# Substitutions in a minibinder against an allophycocyanin alpha chain-like protein

The site on this allophycocyanin alpha chain-like protein from *Synechococcus elongatus* posed a problem of mixed chemistry. Small aliphatic side chains lay among acidic and basic groups, so the 82-residue minibinder had to cover nonpolar surface while accommodating both charges. All structures and binding effects were computed, and no binder was made or assayed.

Target: MPLSDRARQLLPQARLTTFQAWQTEIPAELLTRFQAAEEEQRFLTDADLVAIALACLPNANPTAARFLRDDADELIAIARADLLDRFPGITELGGALYPEARSQSCWRDCWQFLRCLSYGVAAGRADYATPAGFEALAVVYEELEVPIAAMQQAIETLLGVALKRFPPEVQAQLQPCFDTLQTGIQAIVASSNPT

Starting binder: MPSRAEERERVRRIKAFFKRWLAENGPGGEIDYDELAASFRRFTAGFSPEERRNARDLRELLRRIRLEAVLDVLDERERSLA

In silico complex, binder last:
């Protein structure tokens, strides 16, 4: 299914991650590591996490970023199970996440959200994504007919179970990074249901 | 805020610790990561509060990271601060 020229132009921003605000705030060699990870669409490596730990960045939590990376498949499985329970039939014939290629894209998007979150967590920065990125994603999701209410539920479950994996003081430290995605998804829902 | 020279010296000290520990405990055997972590905690006990937080993060990563990779990153960091 081809995207419109407008949606195609927005695809780079719809990947969410931006390091624009980071260029004056973190060492250039660390920024290069984040840029490489985003370009390759991968989580930070152990070497990346060591480099971050050595830099003494305020509010950085490379240990929490490692846990998000290592537990990603399990966290997504929990969110998937919850989604299927709340939206029976959504991945079956006639459902919004049918055929299998659509449901697999949904789980891949969850993985990508978790990856972007992990960059912010590692660096201690909530500005790893911006409203413009979420606006671009809303346009793409509308054209692909992504079921927005289901995606919102999946992401909220994912973020909730992920955050609960940490002690309360760590939860408070990570909350601004988690809020970026929570606020962004709420904005996508609002764009789909204007009042 | 530490100067580049102060940061480079810290990195050099941490690298020297891991090299010494490996020379004394690593050859011919499996690395005991619990003992390495305990030794590193003792080594860093006199660090500033900020530096000890940084050392704690590194200590928690050690179970997953080959010591050679840690030394490679320390080498790279030291060169970038020169």

Binder helices 3 and 4 lay against target Val50 and its neighbours, while binder Glu76 and Arg77 formed salt bridges with target Arg33 and Glu29. Each mutant was built from and compared with the template, the best design so far.

## L58I

L58I was level with the template by the score. In binder helix 3, leucine had contacted target Val50, whereas isoleucine contacted target Leu54. One aliphatic contact apparently replaced another, and the template was retained.

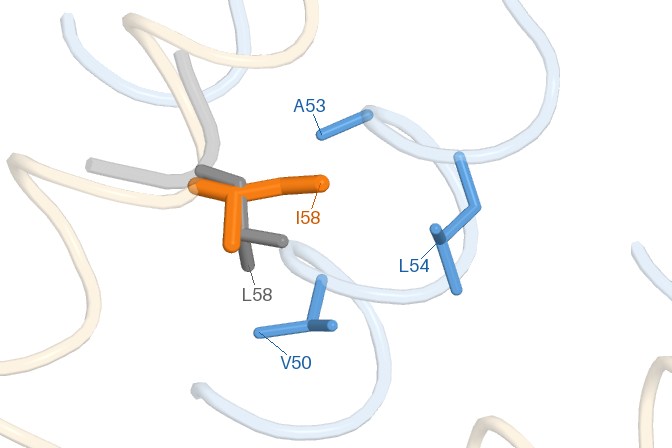
L58I beside target Val50, Ala53 and Leu54, with the old side chain gray, the new one orange and target residues blue. Dashes in these pictures mark polar contacts in a single prediction; the text counts only contacts that most of the models share.

## I14F

I14F was predicted to impair binding and was dropped. Ile14, in binder helix 1, had only grazed target Leu54. The mutant could not be placed reliably, and so marginal a contact did not explain why.

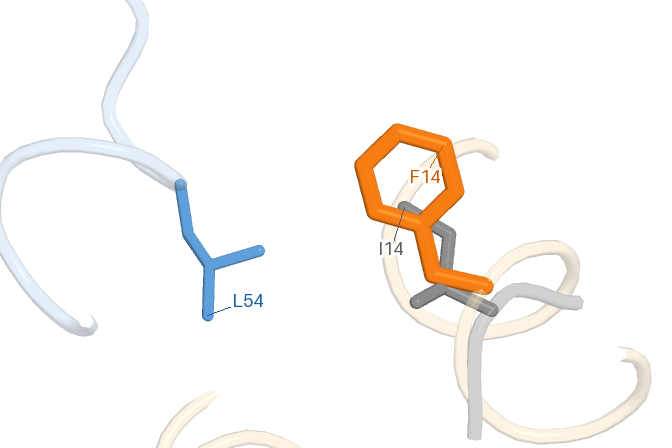
I14F near target Leu54.

## R53F

The R53F mutant was inferior by the score and was discarded. Arg53, in binder helix 3, had skimmed the target loop at Leu57, Pro58 and Ala60. Phenylalanine yielded no dependable binding geometry, despite these nonpolar neighbours.

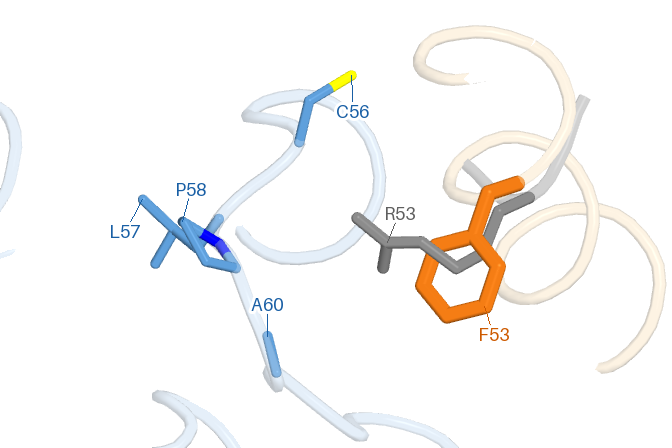
R53F beside target Cys56, Leu57, Pro58 and Ala60.

## I65N

I65N was predicted to impair binding and was not kept. From a binder loop, Ile65 had rested against target Asp46 and Val50. The mutant's position was uncertain, but a polar amide probably covered the valine poorly.

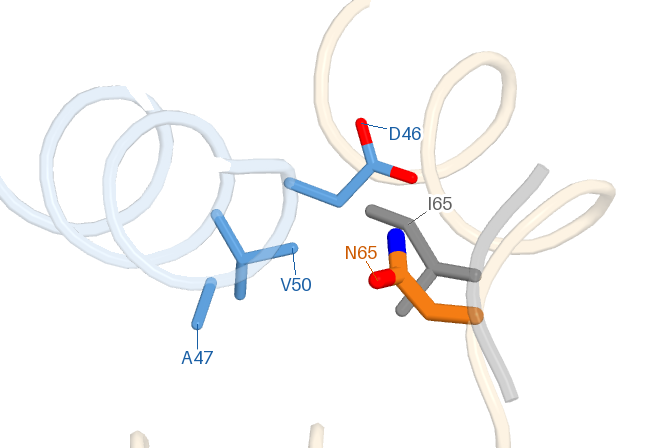
I65N beside target Asp46, Ala47 and Val50.

## R53W

R53W proved inferior by the score and was rejected. Tryptophan, like phenylalanine, replaced the binder arginine's light touch on the target loop and left the complex poorly defined. This position may have needed flexibility or charge more than aromatic bulk.

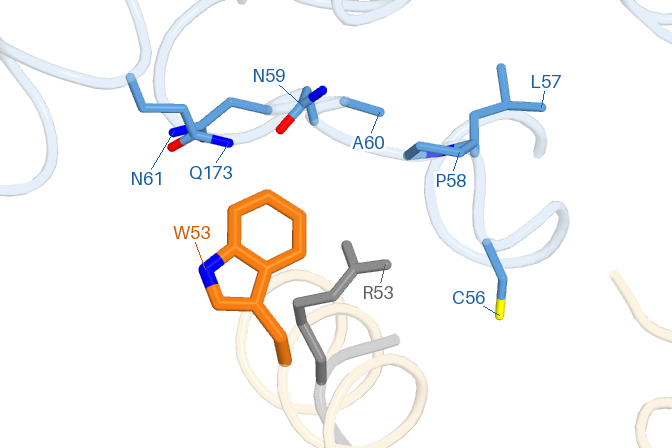
R53W with target Cys56 through Asn61, and Gln173.

## N54F

For N54F, impaired binding was predicted, and the template stood. Asn54, in binder helix 3, had lain against target Cys56. No reliable arrangement emerged with phenylalanine, possibly because the ring was too large for the space.

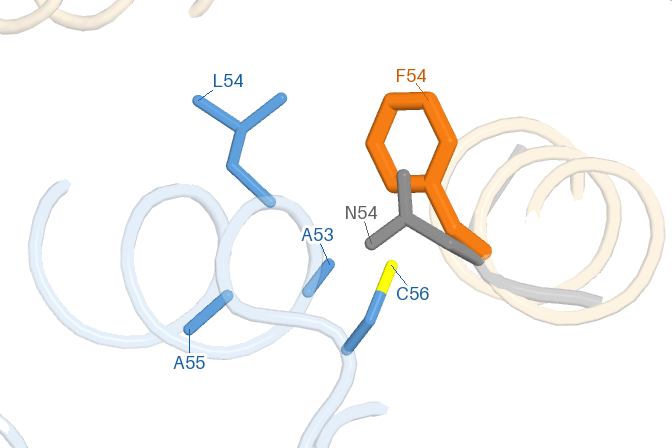
N54F beside target Ala53, Leu54, Ala55 and Cys56.

## R77F

R77F was inferior by the score and was set aside. Phenylalanine could not reproduce the salt bridge from Arg77, in binder helix 4, to target Glu29. That loss plausibly contributed, although the mutant's placement was uncertain.

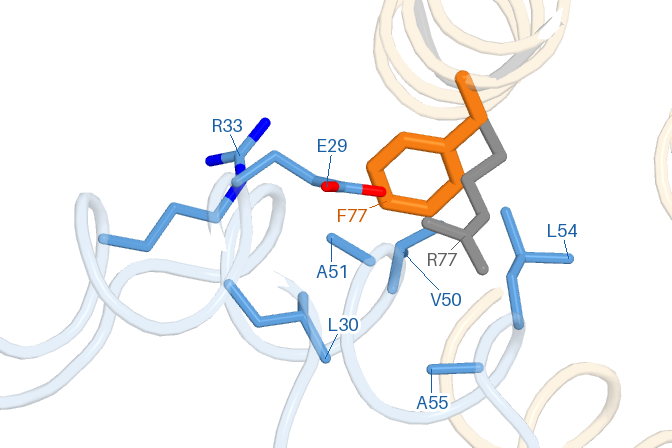
R77F laid onto the template's pose, near target Glu29, Arg33, Ala51 and Leu54.

## E50R and L74A

Together, E50R and L74A were predicted to impair binding, and neither was retained. Binder Glu50, in helix 3, had brushed target Cys56, while binder Leu74, in helix 4, had covered target Leu54. Alanine may have left that leucine exposed, but the complex was unresolved and the two effects were inseparable.

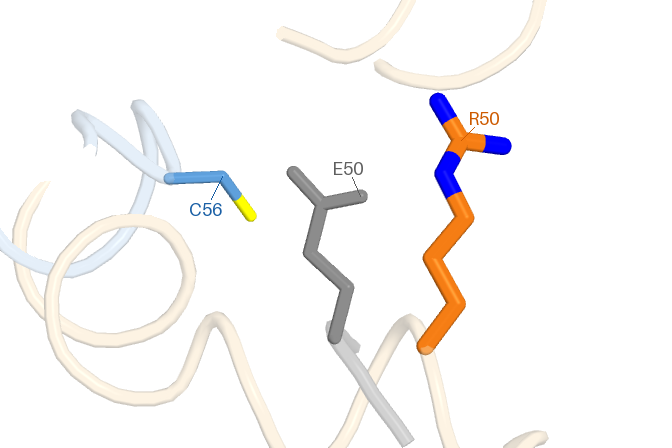
E50R laid onto the template's pose, near target Cys56.

## R64Y

R64Y was superior by the score and became the template. Arg64, in binder helix 3, had formed a salt bridge with target Asp70 but also pressed against the like-charged target Arg66. Tyrosine kept the Arg66 contact and gave up the bridge. Relief of repulsion probably outweighed that loss, and aromatic rings generally pair well with arginine.

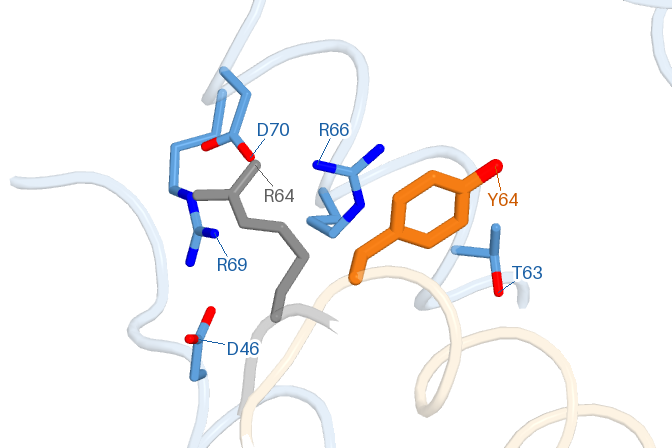
R64Y among target Asp46, Thr63, Arg66, Arg69 and Asp70.

## R10F

R10F was predicted to improve binding and was carried forward. Arg10, in binder helix 1, had hydrogen-bonded to the backbone of target Leu54, whereas phenylalanine made no persistent target contact. Elsewhere, binder Tyr64 gained target Thr63, and binder Val70 lost target Val50. These changes did not clearly explain the gain.

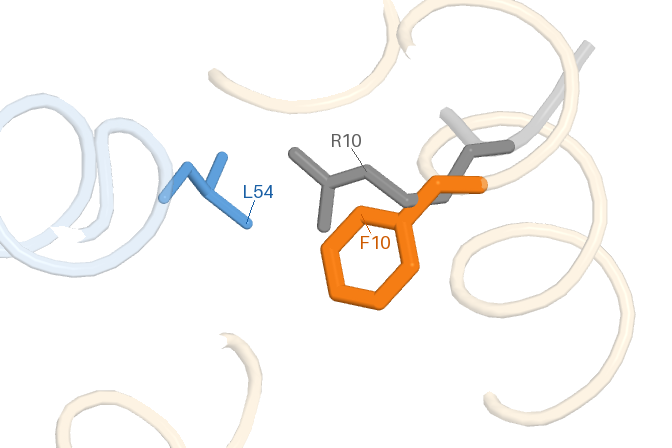
R10F near target Leu54.

## L61E and E76N

The L61E and E76N mutant was far inferior by the score and was abandoned. Binder Leu61, in helix 3, had contacted target Leu49 and Val50, and binder Glu76, in helix 4, had paired with target Arg33. No trustworthy complex was obtained. Either a charge on nonpolar surface or the removal of a salt bridge could have been responsible.

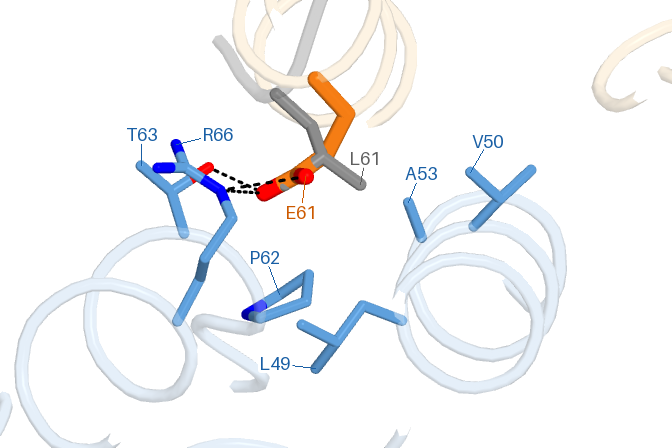
L61E among target Leu49, Val50, Ala53, Pro62, Thr63 and Arg66.

## E7N

E7N was predicted to improve binding and entered the template. Glu7, in binder helix 1, had lacked a stable target contact, but asparagine hydrogen-bonded to the backbone of target Leu54. Its amide can donate such a bond, which a carboxylate cannot. Binder Met1 also gained target Pro58, and binder Pro2 and Phe10 gained target Cys56, suggesting a better seated N-terminus. Binder Tyr64 lost target Thr63.

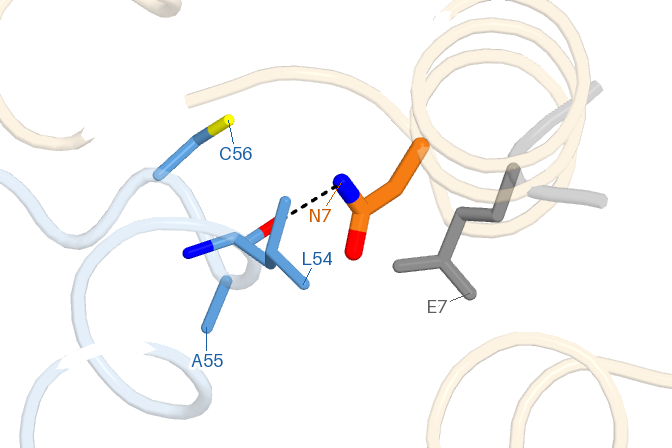
E7N beside target Leu54, Ala55 and Cys56.

## S80E

S80E was superior by the score and was adopted. Ser80, in binder helix 4, had both touched and hydrogen-bonded to target Glu29, and glutamate kept only the packing. Binder Leu61 gained target Thr63, but the local contacts did not account for a benefit from bringing two acids together.

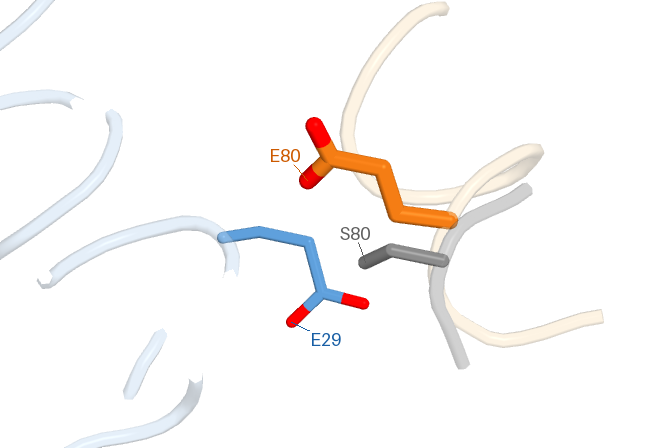
S80E beside target Glu29.

## L74F

L74F left predicted binding essentially unchanged, so leucine stayed. Both side chains reached target Leu54 from binder helix 4, suggesting that either large hydrophobe sufficed. Binder Val11, Leu58 and Val70 gained target Leu54, Val50 and Asp46, respectively, while binder Ile65 lost target Val50.

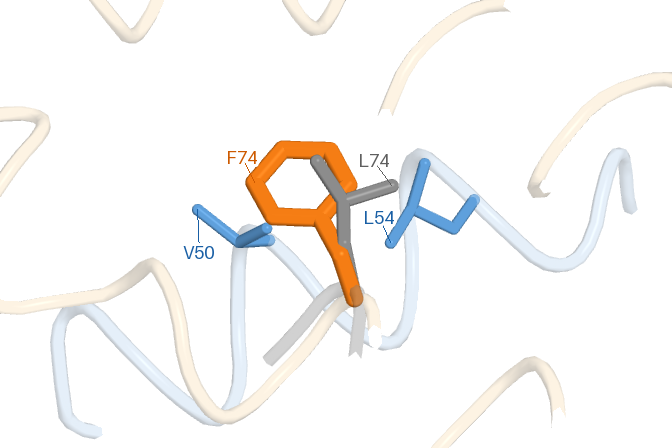
L74F beside target Val50 and Leu54.

## P2N

P2N was inferior by the score and was not adopted. Pro2, in the binder's N-terminal loop, had sat against target Cys56, which asparagine scarcely reached. Binder Leu61 also lost target Thr63. Proline's rigid, nonpolar ring probably suited the cysteine better.

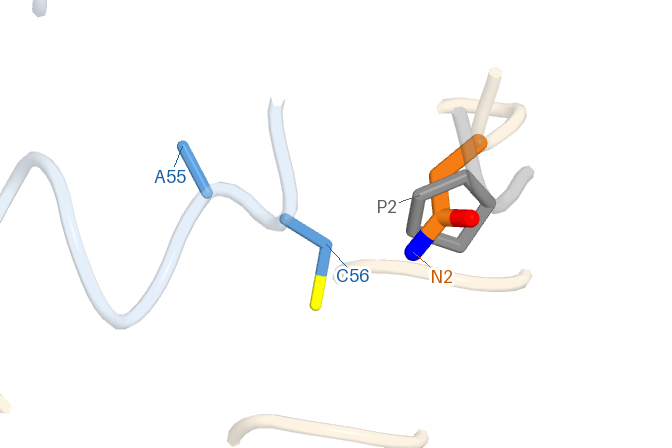
P2N beside target Ala55 and Cys56.

## N54G and D57L

Combining N54G and D57L was predicted to improve binding greatly, and both were kept. In binder helix 3, Asn54 had contacted target Cys56, whereas glycine only grazed it and target Ala53. Binder Asp57 had touched target Pro62, and leucine extended this to target Ala53 and Ala60. Binder Met1, Leu61 and Tyr64 gained target Leu57, Val50 and Phe67, respectively, while Leu61 lost target Arg66. Leucine plausibly matched the nonpolar patch and glycine may have made room, but neither substitution was tried alone.

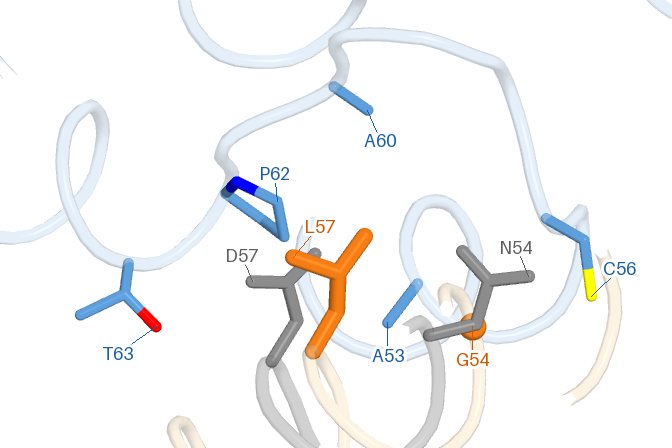
N54G and D57L beside target Ala53, Cys56, Ala60, Pro62 and Thr63.

## The resulting design

The best design carried E7N, R10F, N54G, D57L, R64Y and S80E. It was far superior to the start by the score, and its interface was predicted with confidence.

Final binder: MPSRAENREFVRRIKAFFKRWLAENGPGGEIDYDELAASFRRFTAGFSPEERRGARLLRELLRYIRLEAVLDVLDERERELA

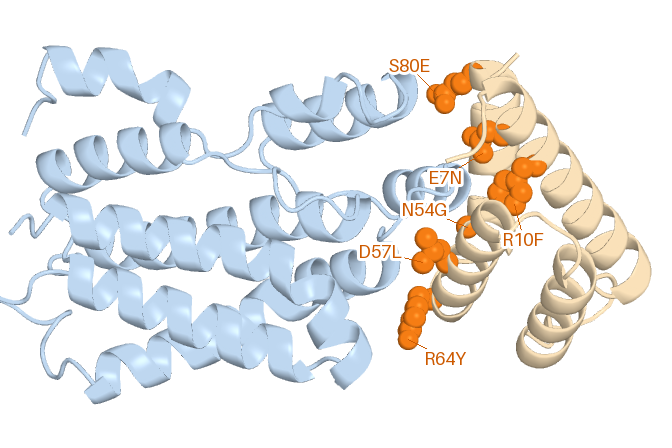
The final complex, with the target pale blue, the binder pale orange and substituted side chains as orange spheres.

## What the target required

The predictions favored nonpolar coverage of the site's centre. Binder Leu57, Leu61 and Ile65 spanned the surface around target Val50, Ala53 and Pro62, while binder Val70, Val73 and Leu74 covered target Ala47, Val50, Ala51 and Leu54. Binder position 58 accepted leucine or isoleucine, and position 74 leucine or phenylalanine.

At the margins, the models preferred tyrosine at binder position 64 against target Arg66, an amide at 7 for the target Leu54 backbone, and Pro2 and Phe10 against target Cys56. Glycine at 54 was favored together with Leu57, and glutamate at 80 for unclear reasons. Binder Glu76 and Arg4 supplied the final salt bridges, to target Arg33 and Glu29, while binder Arg77 now contacted target Ala51.

The predictions disfavored aromatics at binder positions 14, 53, 54 and 77, and asparagine at 2 and 65. On the weaker evidence of paired substitutions, they also argued against combining Glu61 with Asn76, or Arg50 with Ala74.